# Designing a minibinder for a SnoaL-like domain

A tryptophan sits on a helix of the target, a SnoaL-like domain-containing protein from Hyphomicrobiales, with methionines on the following turns and a short strand nearby. A 94-residue minibinder is modelled against this site. Every structure and binding outcome here is computed; none comes from measurement.

Target: MFLQSAASCGKFWNYHRSSRLVAWRQMVKMMRSTEDVFEDHLRLRLDGDIEEDLRRNYAPDVILLTCNSNEAGHDAIRKSSLRLNDQMPEARFEFLSRQTRGQFALLIWRGTSPHFQAIDGADTFVIENGKIVFQSIHYRLLKPSVRQ

Starting binder: MSLKEMLKRLELVLDAVEKGEPEDLSDGDDFSIKKNDDGTFDVAINPDAQIHKLTDGNYILAPRNDDGEFDQFKMTKEDMIDFLKEMIDYAKKQ

Each variant is compared with the incumbent, the best design so far. Substitutions are always in the binder, and target residues are labelled as such.

## I60->V

Binder strand residue I60 only grazes target F12. Does valine bind better or worse?

Prediction: Neither; it is about the same, and the starting design stays. V60 grazes target L3 instead. So marginal a contact probably makes the lost methylene unimportant.

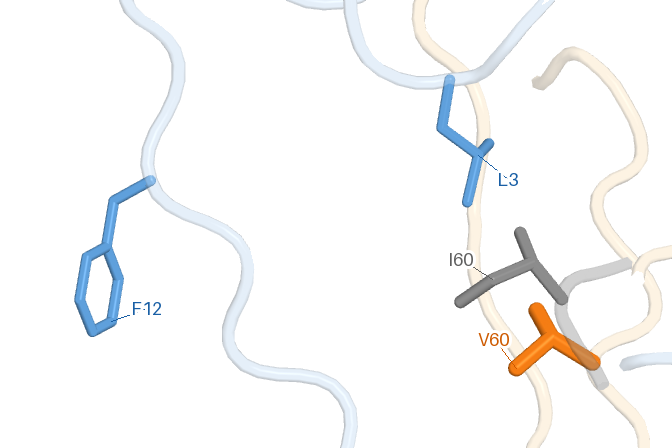
I60->V beside target L3 and F12, with the old side chain gray, the new one orange and target residues blue. In every panel, a dashed line is a polar contact in that particular model; the text follows the consensus of the predictions, so the two can differ.

## A49->L/D66->A/E69->R

In the binder, A49 lies against target M27 and M30, loop residue D66 forms salt bridges with target K29 and R55, and E69 touches target C9. Do these substitutions make association less stable?

Prediction: No, it becomes more stable, and this variant becomes the incumbent. L49 meets the same methionines, A66 gives up the salt bridges, and R69 lies along target S8, C9 and G10. Binder R64 also pairs with target D61. Fuller hydrophobic packing may help, but no substitution can be credited individually.

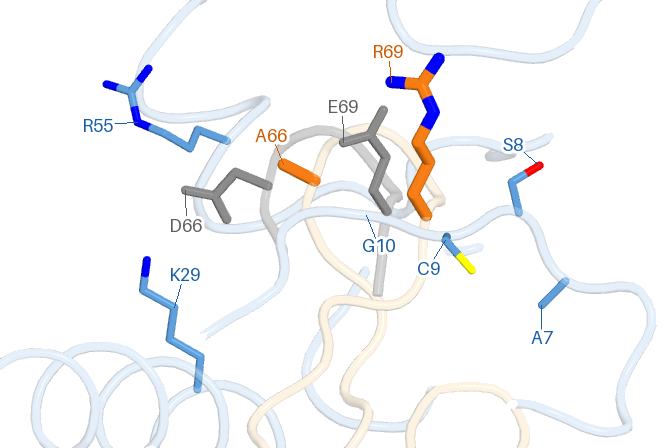
E69->R and D66->A with target S8, C9, G10, K29 and R55.

## L3->F/A66->V/M87->E

Binder L3, in the first helix, contacts target M31; A66 skims target R55, P60 and H74; M87, in the second helix, rests on target W24 and M27. Does the variant retain less affinity?

Prediction: Yes, far less, with no reliable placement on the target. Putting a carboxylate against a hydrophobic patch at 87 is a plausible cause, though the other substitutions may contribute.

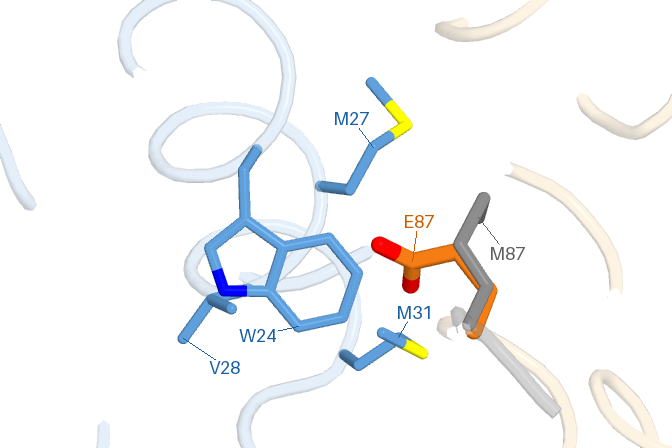
M87->E overlaid on the incumbent's pose, near target W24, M27, V28 and M31.

## L3->F/F73->M/K74->H

Binder L3 touches target M31. On the binder's fifth strand, F73 nestles among target W13, S19, V22 and A23, while K74 contacts target F12 and pairs its backbone with target W13 and Y15. Is binding better or worse?

Prediction: Far worse, and the binding mode is uncertain. Flexible methionine may fill the aromatic ring's space poorly, but its effect cannot be separated from the others.

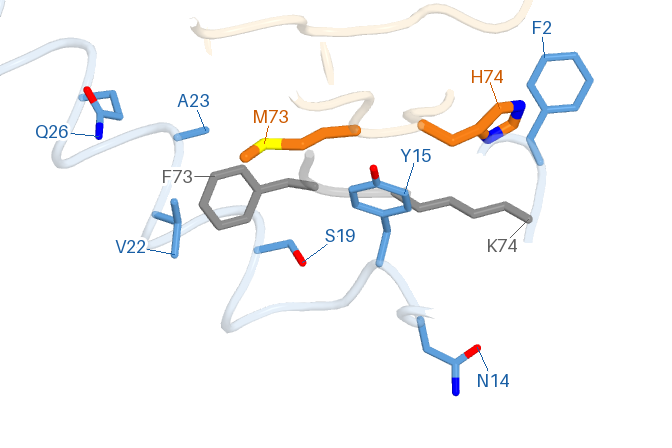
F73->M and K74->H with target N14, Y15, S19, V22 and A23.

## M6->K/Y90->W

Binder helix residues M6 and Y90 both touch target M31; M6 also meets target M30, and Y90 target W24 and V28. Is association less stable?

Prediction: Yes, it is less stable. K6 hydrogen-bonds to the backbone of target M30 and M31 and pairs with target D36, while W90 extends to target R32. However, binder N46 and D48 lose their hydrogen bonds to target N129. The new polar contacts may not repay the cost of stripping water from lysine.

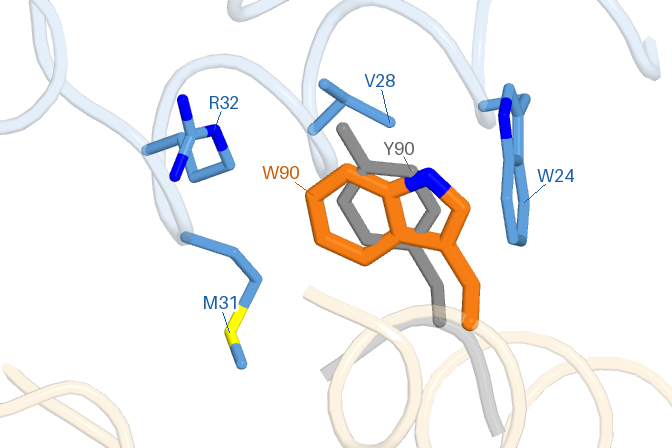
Y90->W with target W24, V28, M31 and R32, the old binder overlaid on the new pose.

## P63->L/Q72->K

Binder P63, on the fourth strand, contacts target Q26 and M27. Q72 touches target F2, L3 and F12 and pairs its backbone with target K11 and W13. Is less affinity retained?

Prediction: No, about the same, so the incumbent stays. L63 additionally reaches target A23, while K72 keeps no persistent contact. A gain and a loss may cancel.

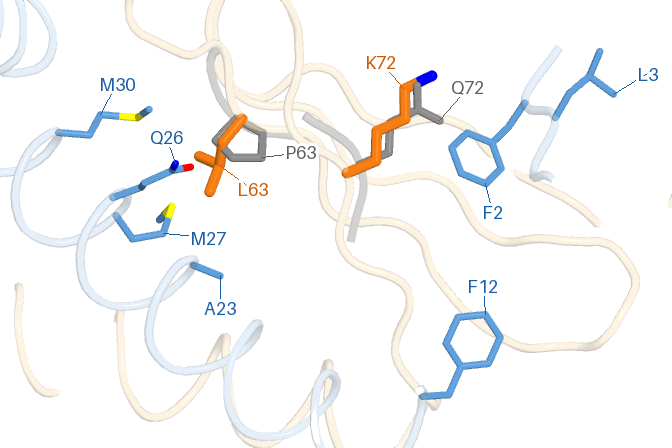
Q72->K and P63->L with target F2, L3, F12, A23, Q26 and M27.

## M6->I/D71->S

Binder M6 rests on target M30 and M31. Strand residue D71 touches target W13 and hydrogen-bonds to target Q26 and the backbone of target K11. Does binding improve or drop?

Prediction: It drops sharply, leaving no trustworthy pose. Serine may be too short for aspartate's hydrogen bonds, or branched isoleucine may fit poorly between helices.

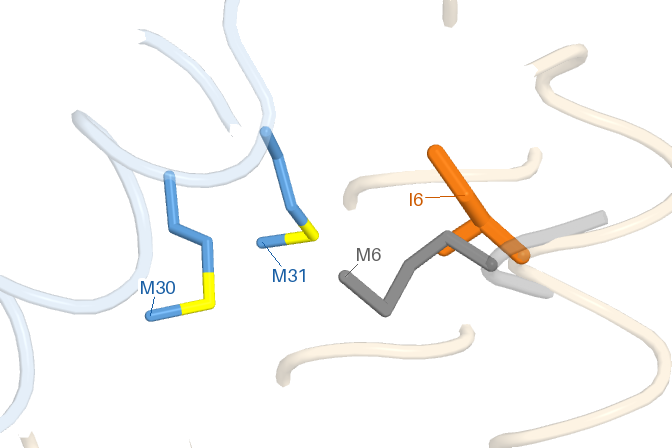
M6->I overlaid on the incumbent's pose, beside target M30 and M31.

## R69->H/E86->V/M87->K

Binder R69 lies along target S8 to G10. E86 forms a salt bridge with target R20 and, like M87, touches target W24. Is the complex destabilized?

Prediction: Yes, greatly, and the binder cannot be placed with confidence. Valine cannot keep the salt bridge, and lysine again brings charge to position 87; either could be responsible, as could histidine.

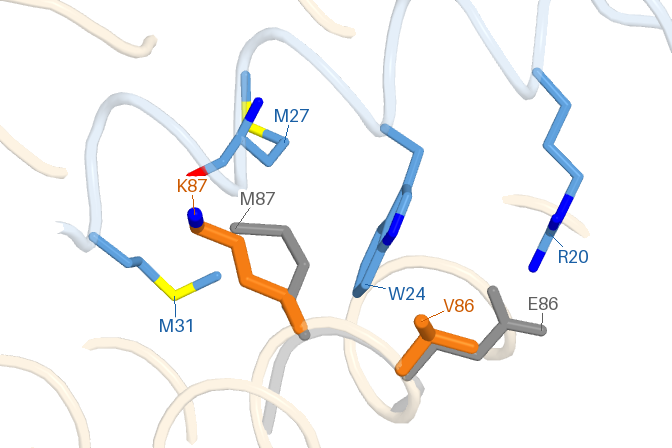
E86->V and M87->K overlaid on the incumbent's pose, with target R20, W24, M27 and M31.

## I60->V/F83->W/Y90->R

Binder I60 brushes target L3 and F12. Helix residue F83 sits among target Y15, A23, W24 and M27, and Y90 covers target W24, V28 and M31. Does the variant hold less affinity?

Prediction: Yes, much less, with no dependable pose. Since I60->V alone changed little, the likelier causes are crowding by tryptophan or arginine's charge on a nonpolar surface.

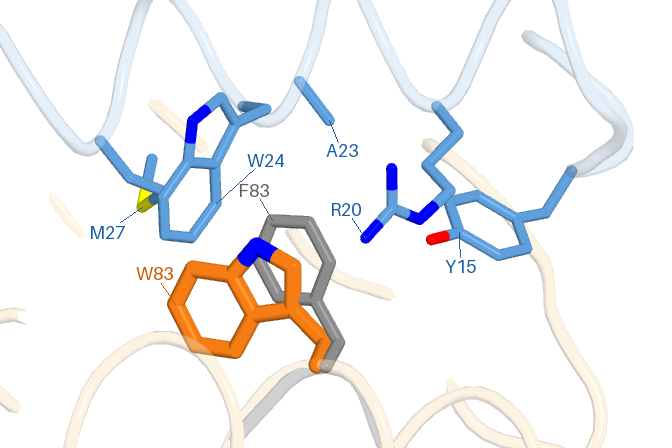
F83->W overlaid on the incumbent's pose, among target Y15, A23, W24 and M27.

## R69->Y/F83->Y/E86->T

Binder R69 contacts the target's S8 to G10 stretch, F83 its hydrophobic patch around W24, and E86 its R20. Better or worse binding?

Prediction: Far worse, and no clear arrangement emerges. Tyrosine at 83 may bury an unpartnered hydroxyl, and threonine removes the charge facing target R20. Neither explanation is tested alone.

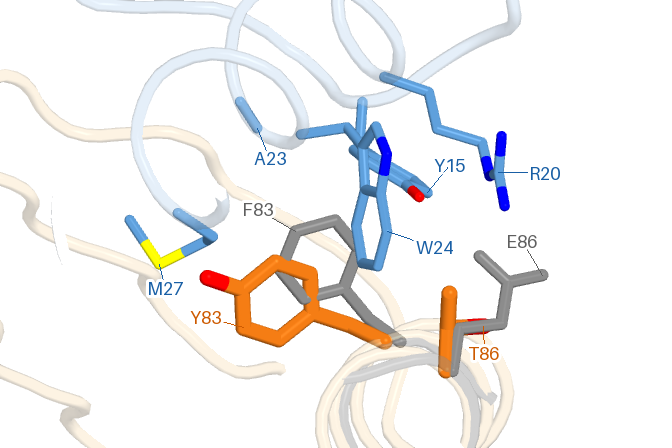
F83->Y and E86->T overlaid on the incumbent's pose, with target Y15, R20, A23, W24 and M27.

## L49->V/A66->Y/Q72->M

Binder L49 touches target M27 and M30, A66 skims target R55, and Q72 meets target F2, L3 and F12. Does association weaken?

Prediction: Yes, it weakens. V49 keeps both methionines and Y66 settles against target R55. M72 preserves the backbone pairing and target F12 but trades target F2 and L3 for C9. Binder M6 and P63 lose contact with target M30 and M27 respectively, suggesting looser packing on the helix.

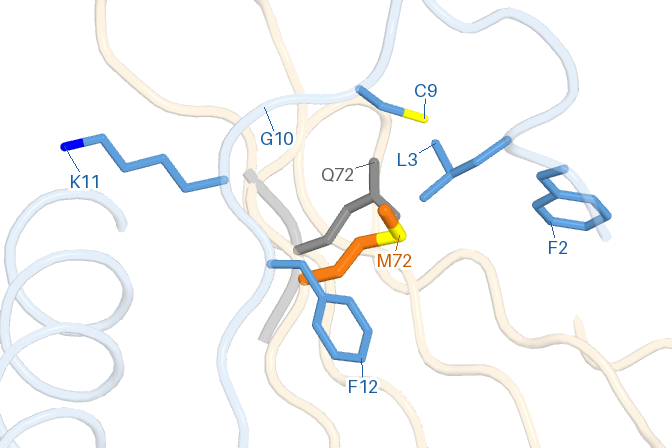
Q72->M with target F2, L3, C9, K11 and F12.

## L10->I/R64->A

Binder helix residue L10 has no lasting target contact, while strand residue R64 forms a salt bridge with target D61. Is affinity lower?

Prediction: Yes, it is lower. I10 still makes no lasting contact, and A64 only brushes target Q26. The missing salt bridge may matter, though isoleucine could also disturb the binder's own packing.

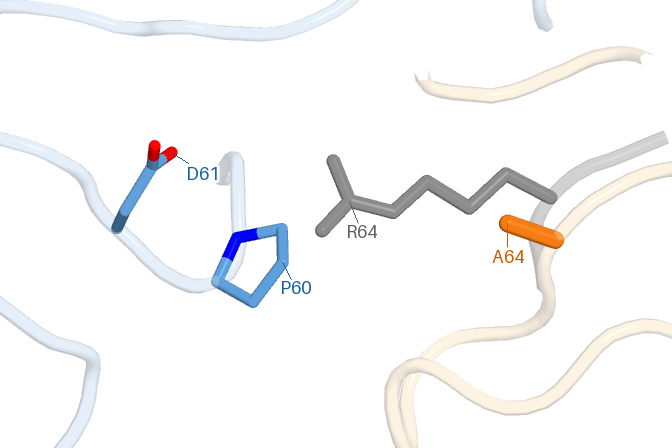
R64->A beside target P60 and D61.

## P63->L/M87->L

Binder P63 touches target Q26 and M27, and M87 touches target W24 and M27. Do two leucines bind better or worse?

Prediction: Better; this becomes the incumbent. Both keep their partners, with L63 adding target A23 and L87 adding target M31. Broader hydrophobic coverage probably outweighs losing binder R64's salt bridge and D48's hydrogen bond. Neither leucine is tested alone.

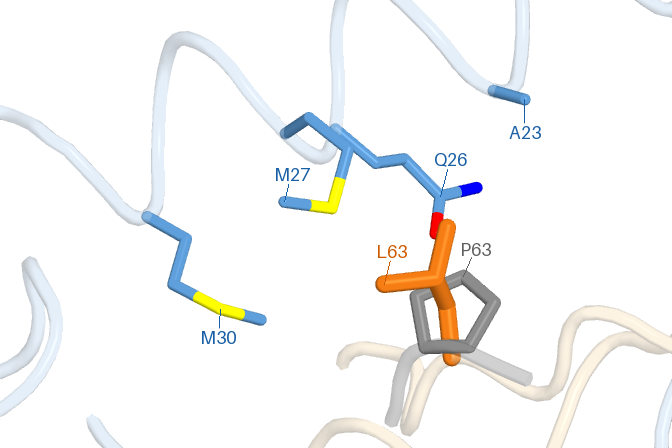
P63->L with target A23, Q26, M27 and M30.

## R69->E/F70->Y/D71->N

Along the binder's fifth strand, R69 touches target C9, F70 touches target Q4 and pairs its backbone with target G10, and D71 hydrogen-bonds to target K11 and Q26. Is association less stable?

Prediction: Yes, stability falls. E69 keeps target C9, but Y70 only grazes target G10 and K11, and N71 loses target Q26. Weaker pairing at this end of the strand may be the cause.

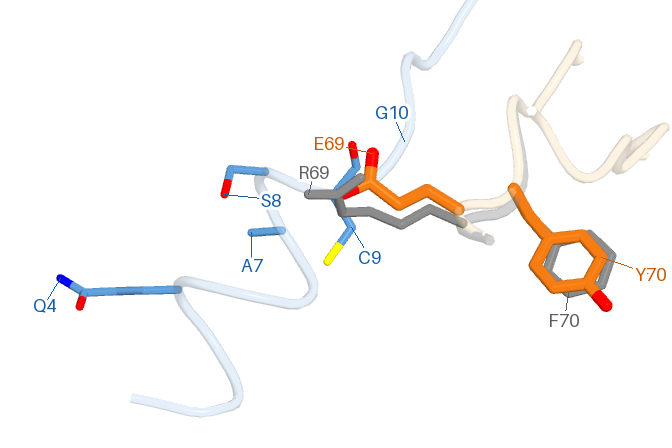
F70->Y and R69->E with target Q4, S8, C9 and G10.

## F70->Y

Binder F70 contacts target Q4 and the backbone of target G10. Does tyrosine alone retain less affinity?

Prediction: No, it holds more and becomes the incumbent. Y70 makes backbone hydrogen bonds with both target S8 and G10, and binder R64 regains target D61. Extended pairing may explain the gain, though the contacts do not show how the hydroxyl helps. The previous variant's loss therefore probably involves R69->E, D71->N or both.

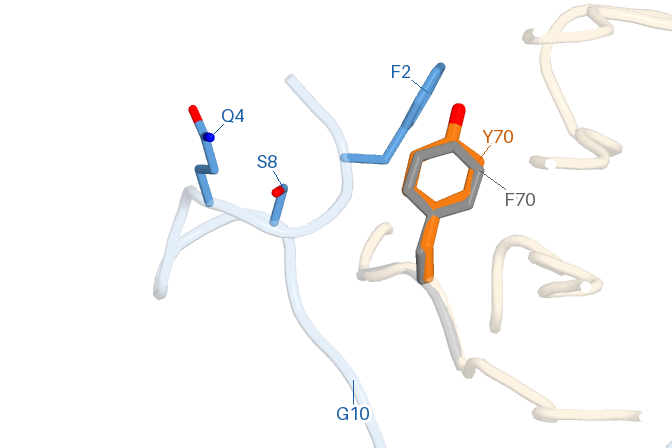
F70->Y with target F2, Q4, S8 and G10.

## Y70->K/D71->E/F73->M

Binder Y70 and D71 hydrogen-bond to the target backbone at S8, G10 and K11, while F73 sits among target W13, S19, V22 and A23. Does binding rise or fall?

Prediction: It falls steeply, and the binder shifts. K70 now meets target Y15 and H16, E71 bonds to target S18, and M73 touches target S19 and R20. The strand appears to have slipped out of register, perhaps for want of its aromatic anchors.

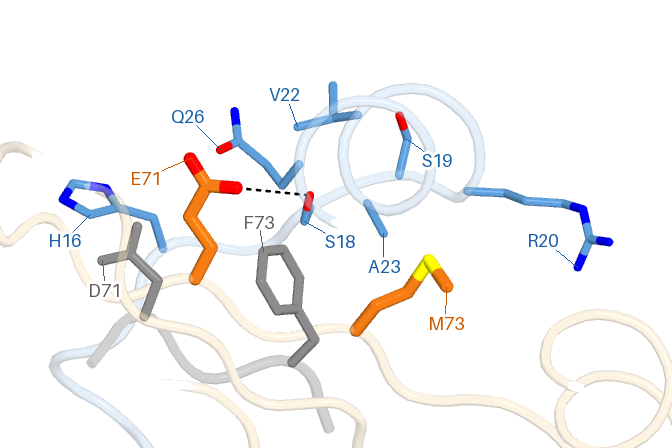
F73->M and D71->E with target H16, S18, S19, R20, V22 and A23.

## L87->F

Binder L87 lies against target W24, M27 and M31. Does phenylalanine make association less stable?

Prediction: Yes, it does. F87 additionally reaches target V28, but binder Y90 loses target M31. The ring may crowd its neighbour, suggesting that this position needs a fitted size as well as hydrophobicity.

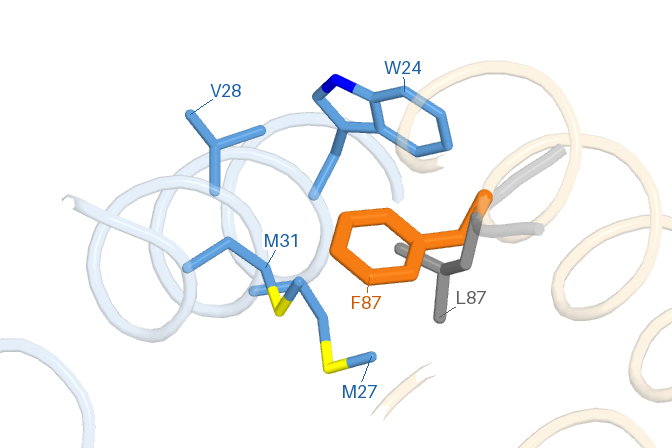
L87->F with target W24, M27, V28 and M31.

## A66->Y/M75->E/A91->S

Binder A66 contacts target R55, strand residue M75 rests on target Y15, and helix residue A91 skims target M31. Is less affinity retained?

Prediction: Yes, far less, without a credible pose. An earlier variant with Y66 still docks, which points tentatively to the new polar groups, especially glutamate against target Y15.

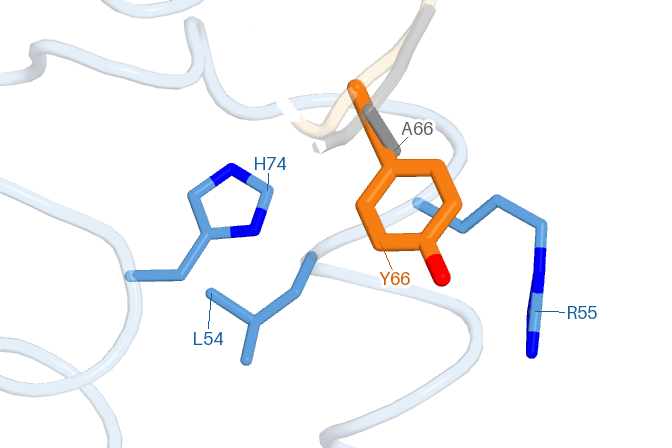
A66->Y with target L54, R55 and H74.

## The final design

The best design carries A49->L/P63->L/D66->A/E69->R/F70->Y/M87->L. It is predicted to bind far better than the start, with a confidently modelled interface.

Final binder: MSLKEMLKRLELVLDAVEKGEPEDLSDGDDFSIKKNDDGTFDVAINPDLQIHKLTDGNYILALRNADGRYDQFKMTKEDMIDFLKELIDYAKKQ

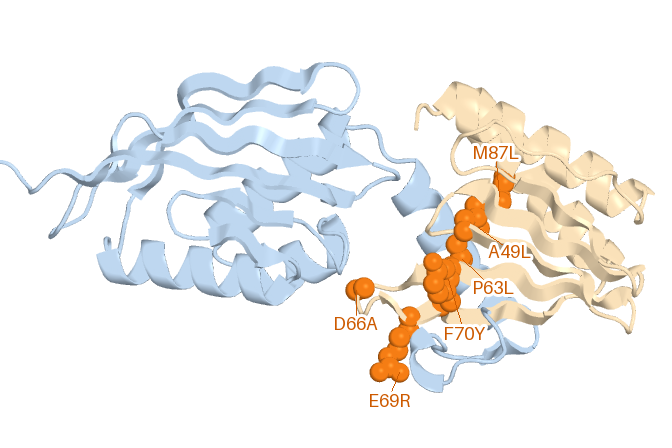
The final complex, target pale blue and binder pale orange, with side chains changed from the start as orange spheres.

## What this target wants

The predictions favor hydrophobic coverage of the target helix bearing A23, W24, M27, M30 and M31. Binder leucines at 49, 63 and 87 provide it, together with L3, M6, F83 and Y90. At 87, leucine is preferred to phenylalanine.

They also favor a binder strand, positions 70 to 74, hydrogen-bonded to the target backbone from S8 to Y15. Tyrosine suits 70, and the best design keeps D71, Q72, an aromatic F73 against the helix, and nonpolar M75 on target Y15. Around the edge, binder E86 pairs with target R20, R64 with target D61, and N46 with target N129.

Variants predicted to bind worse include those placing charge at binder 6, 75, 87 or 90, enlarging F83, or replacing D71, F73 or E86. These warnings come from combined substitutions, so each is provisional. Additional contacts alone do not ensure better predicted binding.